# A nanobody against a bacterial DUF5615 protein

The surface covered by this nanobody lay near the C-terminal end of its target, a bacterial DUF5615 domain-containing protein. It comprised a helix bearing charged and nonpolar side chains, the following loop, a tyrosine-bearing strand and the tail of the chain.

Target sequence: MIKLLADENFDNTIIRGLLRRQPNIDIIRVQDTELSGANDPTVLAWAAKENRILLTHDVATITRYAYERIAKEQAMPGVIEVVSGSQVGRVIEDILMLLECSFDGELADQIYYLPLP

Starting nanobody: QVQLVESGGGLVQPGGSLRLSCAASGFILENNMMTWVRQAPGKGPEWIAVIFRDISVNRTDSTKGRFTISRDNAKNTLYLQMTSLKPEDTALYYCAKIDPGFPGWELEYRGPGTQVTVSS

A model of the two together, with the target as the first chain:
């Protein structure tokens, strides 16, 4: 199963909804790890080391660093960008669809924007 | 080259049914997020449903329960089964490939569409 890392400011309502729908989801929050307060390149490097896909609302800085890792041929397991202010129910459905339908490693080098249309 | 070609539209009476088809070439439908979208004159586009592999989600409340998105992997063809049709369903219907890697949900490829007209 795909493993997730939630960025420090990621909406906790989404995380709770995911776990209510599928309690076996492997998701941890940056603030609950040794990474609390770390900058974006450090968070992305740690996610790569732990083979975790990053959930974030940060569409500018995280996206740039993720593309930089790809350009340098450094590991990038995937980034899911969730638009701030989105309907929580739609976001949860879309994340669950990705978790259920994606093969291991399929989101590598990808940045996906949710919710889907 | 990538192509999507819709068919199955036409004139139908209220309460009727149609099945729209979208034949894809140049890529494998199963491996991609696909959608049906409709466009009525003077209105913005409405996304009906999204399908990815074994999961589909509804996006338009007024068609939920009446329209079903599906796919035949052997034929590389996407379907929209429409039932209980209403005059409000009159629109140009097209299938499209979603590129989730672009902000704002840009449709990477779309077909030219098939017209559905629901009228007495």
């Amino acid at each position: 199963m795909i493993k997730l890392l939630a960025d420090e400011n990621f909406d906790n309502t989404i995380i709770r909804g995911l776990l209510r729908r599928q309690p076996n989801i492997d998701i941890i929050r940056v603030q609950d790890t040794e990474l609390s307060g770390a900058n974006d390149p450090t968070v992305l490097a740690w996610a790569a080391k732990e083979n975790r896909i990053l959930l974030t609302h940060d569409v500018a800085t995280i996206t740039r660093y993720a593309y930089e890792r790809i350009a340098k041929e450094q590991a990038m397991p995937g980034v899911i960008e969730v638009v701030s202010g989105s309907q929580v129910g739609r976001v949860i459905e879309d994340i669950l669809m990705l978790l259920e339908c994606s093969f291991d490693g399929e989101l590598a080098d990808q940045i996906y924007y949710l919710p889907l249309p | 080259q990538v192509q999507l070609v819709e068919s199955g539209g036409g004139l139908v009476q209220p309460g009727g049914s149609l099945r729209l088809s979208c034949a894809a070439s140049g890529f494998i439908l199963e491996n991609n997020m696909m959608t049906w979208v409709r466009q009525a004159p003077g209105k913005g586009p409405e996304w009906i449903a999204v399908i990815f592999r074994d999961i589909s989600v509804n996006r338009t409340d007024s068609t939920k329960g009446r329209f079903t998105i599906s796919r035949d992997n052997a034929k590389n063809t996407l379907y929209l089964q429409m039932t209980s049709l209403k005059p409000e369903d009159t629109a140009l219907y097209y299938c499209a490939k979603i590129d989730p890697g672009f902000p704002g949900w840009e449709l990477e490829y779309r077909g030219p569409g098939t017209q559905v007209t629901v009228s007495s």

All structures and changes in binding described here came from computation, not experiment. Numbering is sequential along each chain and follows no antibody scheme. Each mutant was compared with the parent sequence, meaning the best design up to that point.

## CDR3 along the strand and tail

The p.Pro100Leu mutant was predicted to bind less avidly than the parent sequence. Binder Pro100 had rested against target Tyr112 and formed a backbone hydrogen bond with Tyr113. Leucine kept the Tyr112 contact and reached target Leu116, but the hydrogen bond disappeared, as did contacts elsewhere, including binder Arg59's salt bridge to target Glu93. Proline's rigid ring probably held the loop in register with the strand.

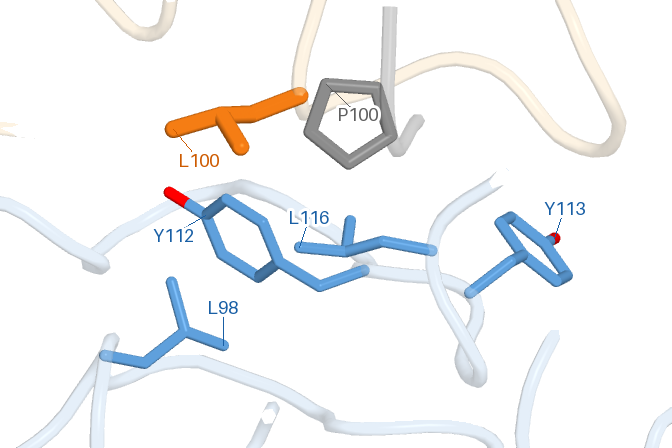
The p.Pro100Leu substitution, with the old side chain in gray, the new in orange, and target Leu98, Tyr112, Tyr113 and Leu116 in blue. Only one of the repeated predictions is pictured each time, with dashes for its possible hydrogen bonds; the text goes by what most predictions agree on, which may be fewer bonds.

For p.Trp105Ile, the computed result was essentially no change, and the substitution was not retained. Tryptophan and isoleucine both lay against target Pro117, suggesting that this nonpolar contact did not require a large aromatic ring.

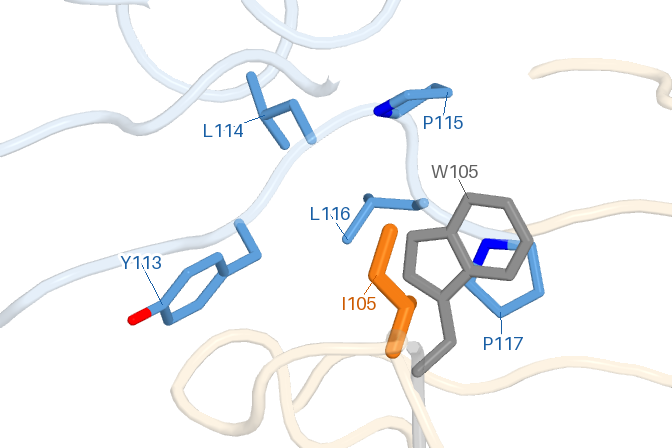
The p.Trp105Ile substitution beside target residues Tyr113 to Pro117.

## CDR2 at the helix and loop, and the tip of CDR3

The prediction for p.Arg59Tyr was much weaker binding. Binder Arg59, although close to the like charge of target Arg90, had formed salt bridges with Glu93 and Asp94 and hydrogen bonds to the backbone of Leu116 and Pro117. The mutant could not be placed confidently, plausibly because a neutral phenol could not link the helix and tail as the cationic guanidinium had.

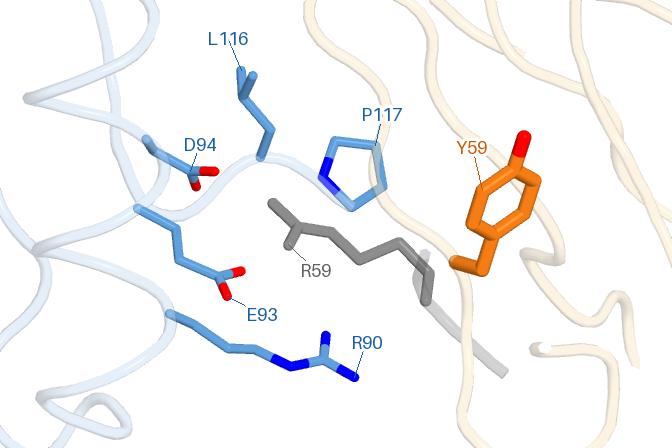
The p.Arg59Tyr mutant laid onto the parent's pose, with target Arg90, Glu93, Asp94, Leu116 and Pro117.

The p.Ile55Leu mutant was expected to bind far less avidly than the parent sequence. Binder Ile55 had nestled against Met97 and Cys101 on the target helix, whereas leucine yielded no reliable complex. Since the two side chains are isomers, shape was the likely cause: isoleucine branches at the β-carbon, leucine one atom farther out.

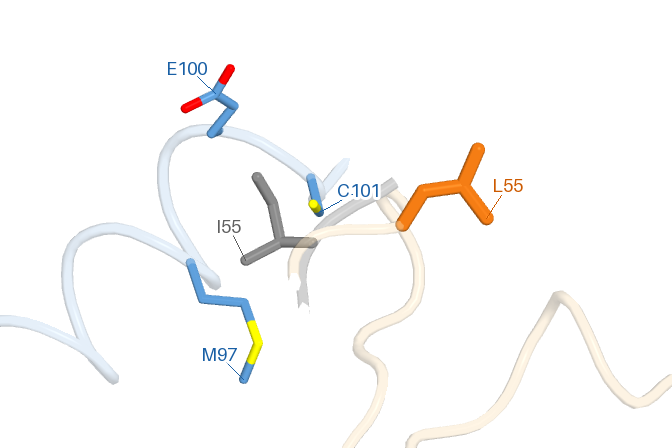
The p.Ile55Leu mutant superposed on the parent's pose, near target Met97, Glu100 and Cys101.

With p.Phe102Tyr, modelled binding stayed about level, and phenylalanine was kept. Either ring at this CDR3 position only grazed target Tyr113, so the added hydroxyl apparently found nothing useful to do.

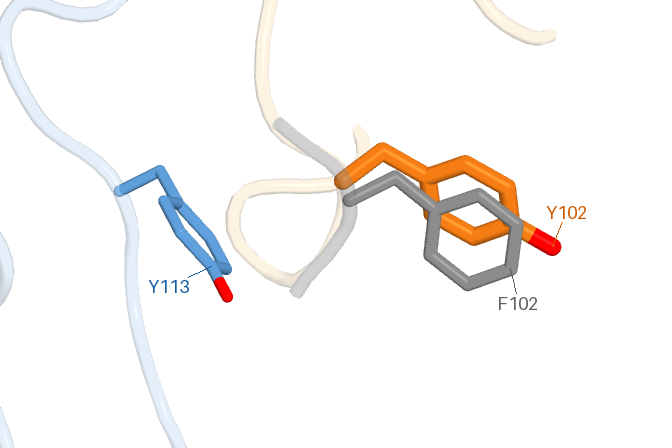
The p.Phe102Tyr substitution beside target Tyr113.

The p.Arg53Tyr substitution was predicted to weaken binding greatly. Binder Arg53 had lain against target Cys101 and Phe103, hydrogen-bonded to the Cys101 backbone and paired with target Glu106. No dependable pose emerged with tyrosine, which might have supplied packing but could not replace the positive charge.

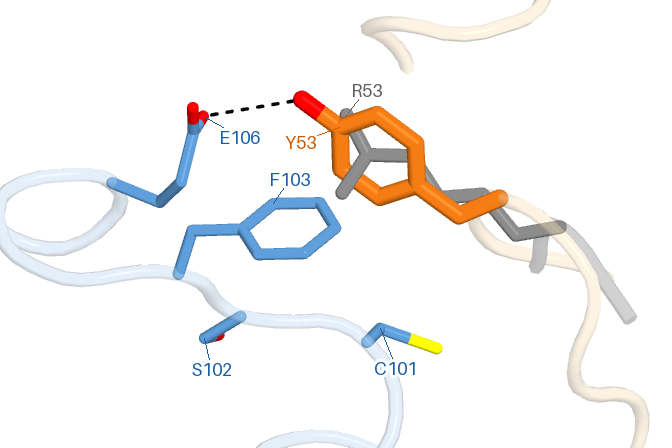
The p.Arg53Tyr substitution with target Cys101, Ser102, Phe103 and Glu106.

## The strand and the helix face

The p.Gly101Gln mutant was predicted to bind more avidly and became the parent sequence. Lacking a side chain, binder Gly101 had merely brushed target Ile111 and Tyr113. Glutamine packed against target Gln110 and Tyr112 and hydrogen-bonded to Gln110, apparently making use of strand surface that glycine could not reach.

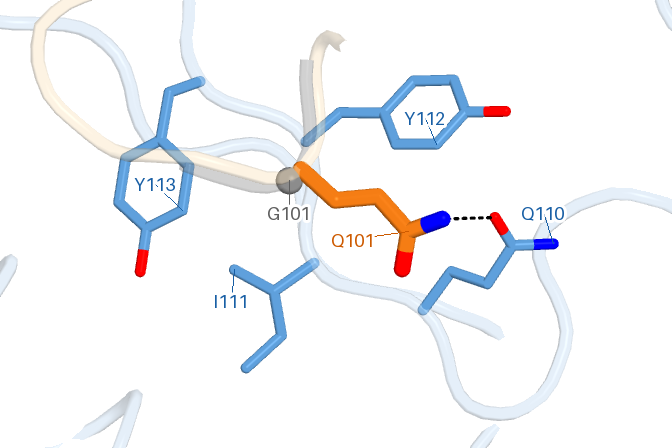
The p.Gly101Gln substitution along target residues Gln110 to Tyr113.

For p.Ile55Val + p.Trp105Phe, the computed result was an improvement on the parent sequence, and both were carried forward. Valine, β-branched like isoleucine, preserved the contacts that position 55 now made with target Met97, Glu100 and Cys101. Binder Phe105 gave up tryptophan's hold on target Pro117 and found no stable partner. These contacts did not explain the gain, and neither substitution could be credited alone.

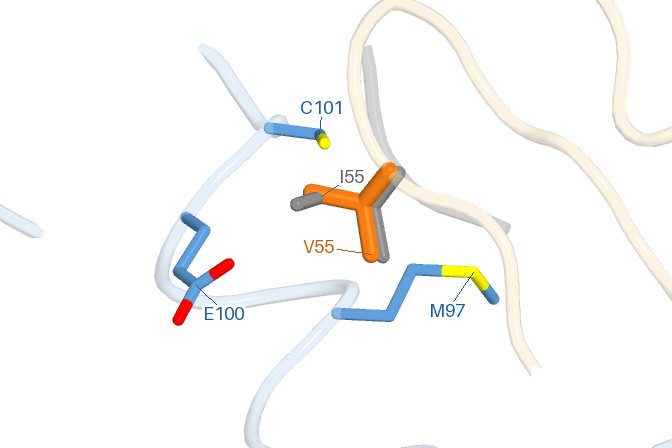
The p.Ile55Val substitution with target Met97, Glu100 and Cys101.

The prediction for p.Val57Leu was stronger binding, and it joined the parent sequence. Valine in CDR2 had scarcely reached target Glu93 and Asp94, while the longer leucine settled against Glu93 and Met97. Binder Met33 also gained contact with Met97, and binder Arg59 recovered its Glu93 salt bridge, which had lapsed in the parent. Fuller nonpolar coverage of the helix was a likely explanation.

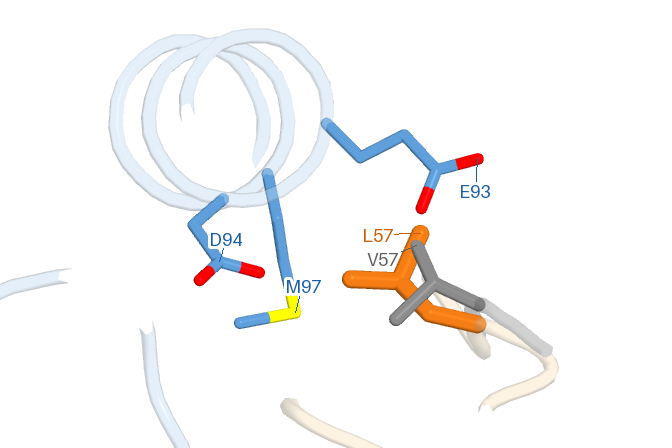
The p.Val57Leu substitution with target Glu93, Asp94 and Met97.

## The CDR2 arginines and other loop positions

The p.Arg59Tyr + p.Pro100Thr mutant was expected to bind far less avidly than the parent sequence. It replaced both the arginine linking the target's helix and tail and the proline paired with its strand, and no trustworthy complex resulted. Tyrosine at 59 had already been very damaging alone, so the effect of threonine remained unknown.

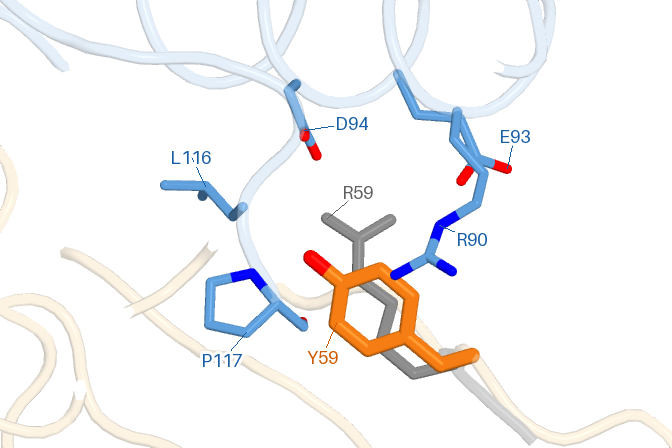
The p.Arg59Tyr substitution laid onto the parent's pose, with target Arg90, Glu93, Asp94, Leu116 and Pro117.

For p.Arg53Gly + p.Gln101Ser, modelled binding showed a large regression. Binder Gly53 retained only a faint touch on target Cys101, losing the backbone hydrogen bond, the Phe103 contact and the salt bridge. Binder Ser101 just skimmed the strand, and the nanobody's own Glu106 lost a contact with target Pro117. Removing the arginine was a plausible cause, given the earlier tyrosine result, but the substitutions were not tested separately.

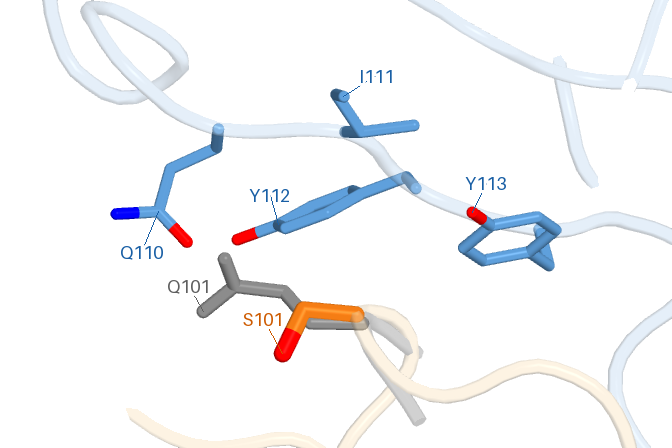
The p.Gln101Ser substitution along target residues Gln110 to Tyr113.

The pair p.Leu57Phe + p.Arg59Gln was predicted to weaken binding severely. Its placement on the target was too uncertain to reveal new contacts. Glutamine could donate hydrogen bonds but could not form salt bridges with target Glu93 and Asp94, and phenylalanine may have crowded leucine's site beside Met97. Their shares of the loss could not be distinguished.

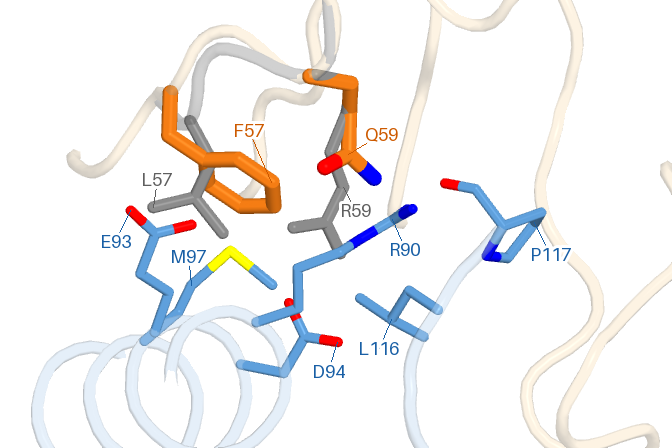
The p.Leu57Phe + p.Arg59Gln mutant laid onto the parent's pose, with target Arg90, Glu93, Asp94, Met97, Leu116 and Pro117.

The p.Arg59Glu mutant was predicted to bind far less avidly than the parent sequence, and it had no credible pose. Any attraction to target Arg90 was presumably outweighed by repulsion from Glu93 and Asp94 and by the loss of hydrogen-bond donors for the tail.

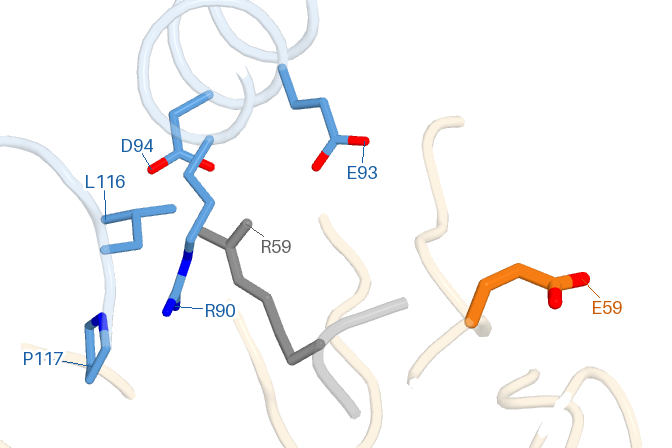
The p.Arg59Glu mutant superposed on the parent's pose, near target Arg90, Glu93, Asp94, Leu116 and Pro117.

## The strand contact and the rim of CDR2

For p.Gln101Thr, the computed result was no appreciable change, and glutamine stayed. Threonine lost the contacts with target Gln110, including the hydrogen bond, but still leaned on Tyr112. Binder Phe105 replaced binder Glu106 against target Pro117, and binder Met33 parted from target Met97. Packing on Tyr112 thus seemed to matter more than bonding to Gln110.

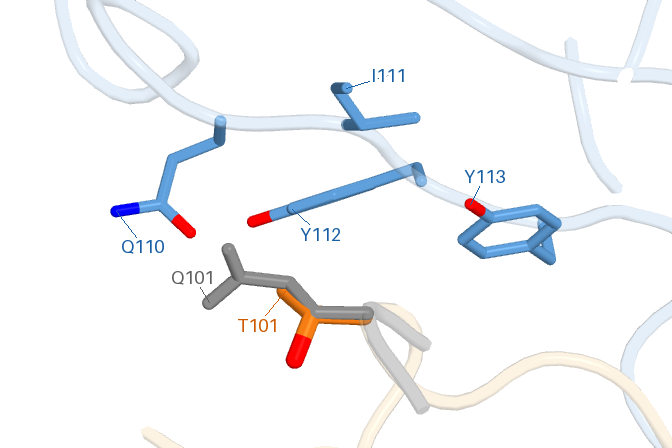
The p.Gln101Thr substitution along target residues Gln110 to Tyr113.

The prediction for p.Gln101Pro was much weaker binding. The new proline abandoned target Gln110 and Tyr112 to pack on Tyr113, and it took over the backbone hydrogen bond to that residue from binder Pro100. Binder Phe102 gained contact with target Tyr112 and Leu116, and binder Phe105 with Pro117. Consecutive prolines appeared to shift the loop's register, at a cost that the new contacts did not repay.

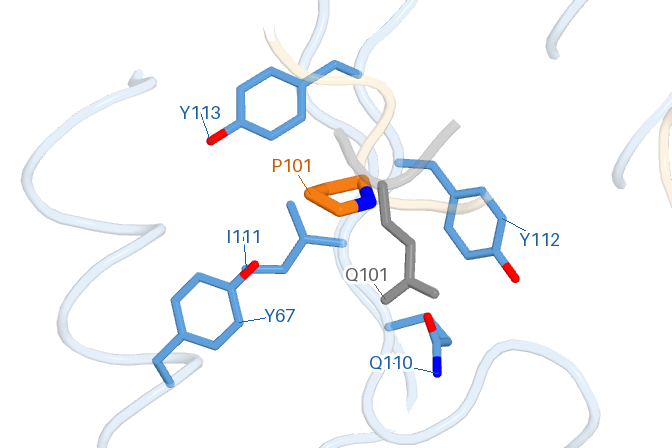
The p.Gln101Pro substitution with target Tyr67 and residues Gln110 to Tyr113.

The p.Asp54Gly mutant was expected to bind less avidly than the parent sequence. Aspartate and glycine each made only glancing contact with target Cys101, so the interface offered no explanation. Glycine may have loosened CDR2 next to binder Arg53.

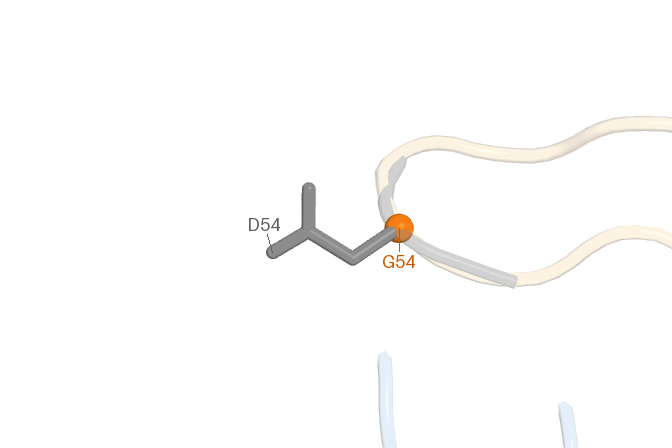
The p.Asp54Gly substitution, with no target residue near enough to be drawn.

## The interface as a whole

The best design carried p.Ile55Val + p.Val57Leu + p.Gly101Gln + p.Trp105Phe. It was predicted to bind far better than the starting nanobody, and its interface was modelled with confidence.

Final nanobody: QVQLVESGGGLVQPGGSLRLSCAASGFILENNMMTWVRQAPGKGPEWIAVIFRDVSLNRTDSTKGRFTISRDNAKNTLYLQMTSLKPEDTALYYCAKIDPQFPGFELEYRGPGTQVTVSS

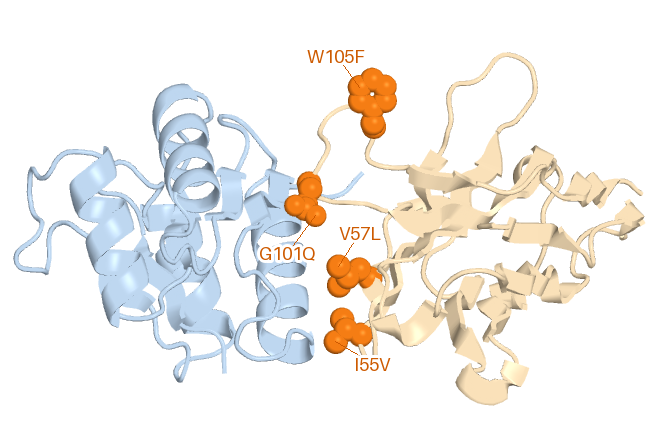
The final complex, with the target in pale blue, the binder in pale orange and the side chains that differ from the start as orange spheres.

The predictions favored arginines at binder positions 53 and 59, the first engaging target Cys101 and Glu106, the second joining target Glu93 and Asp94 to the tail. Between them, the helix face around target Met97 was best served by nonpolar binder residues: β-branched valine or isoleucine at 55 and leucine at 57, alongside the unvaried Met33, Val50 and Phe52. On the strand, they favored binder Pro100 for backbone pairing with target Tyr113, followed by glutamine or threonine to cover Tyr112. Binder positions 102 and 105 tolerated the aromatic or nonpolar replacements tried.

The same predictions argued against replacing either arginine, placing leucine at binder position 55 or 100, or introducing proline at 101 or glycine at 54.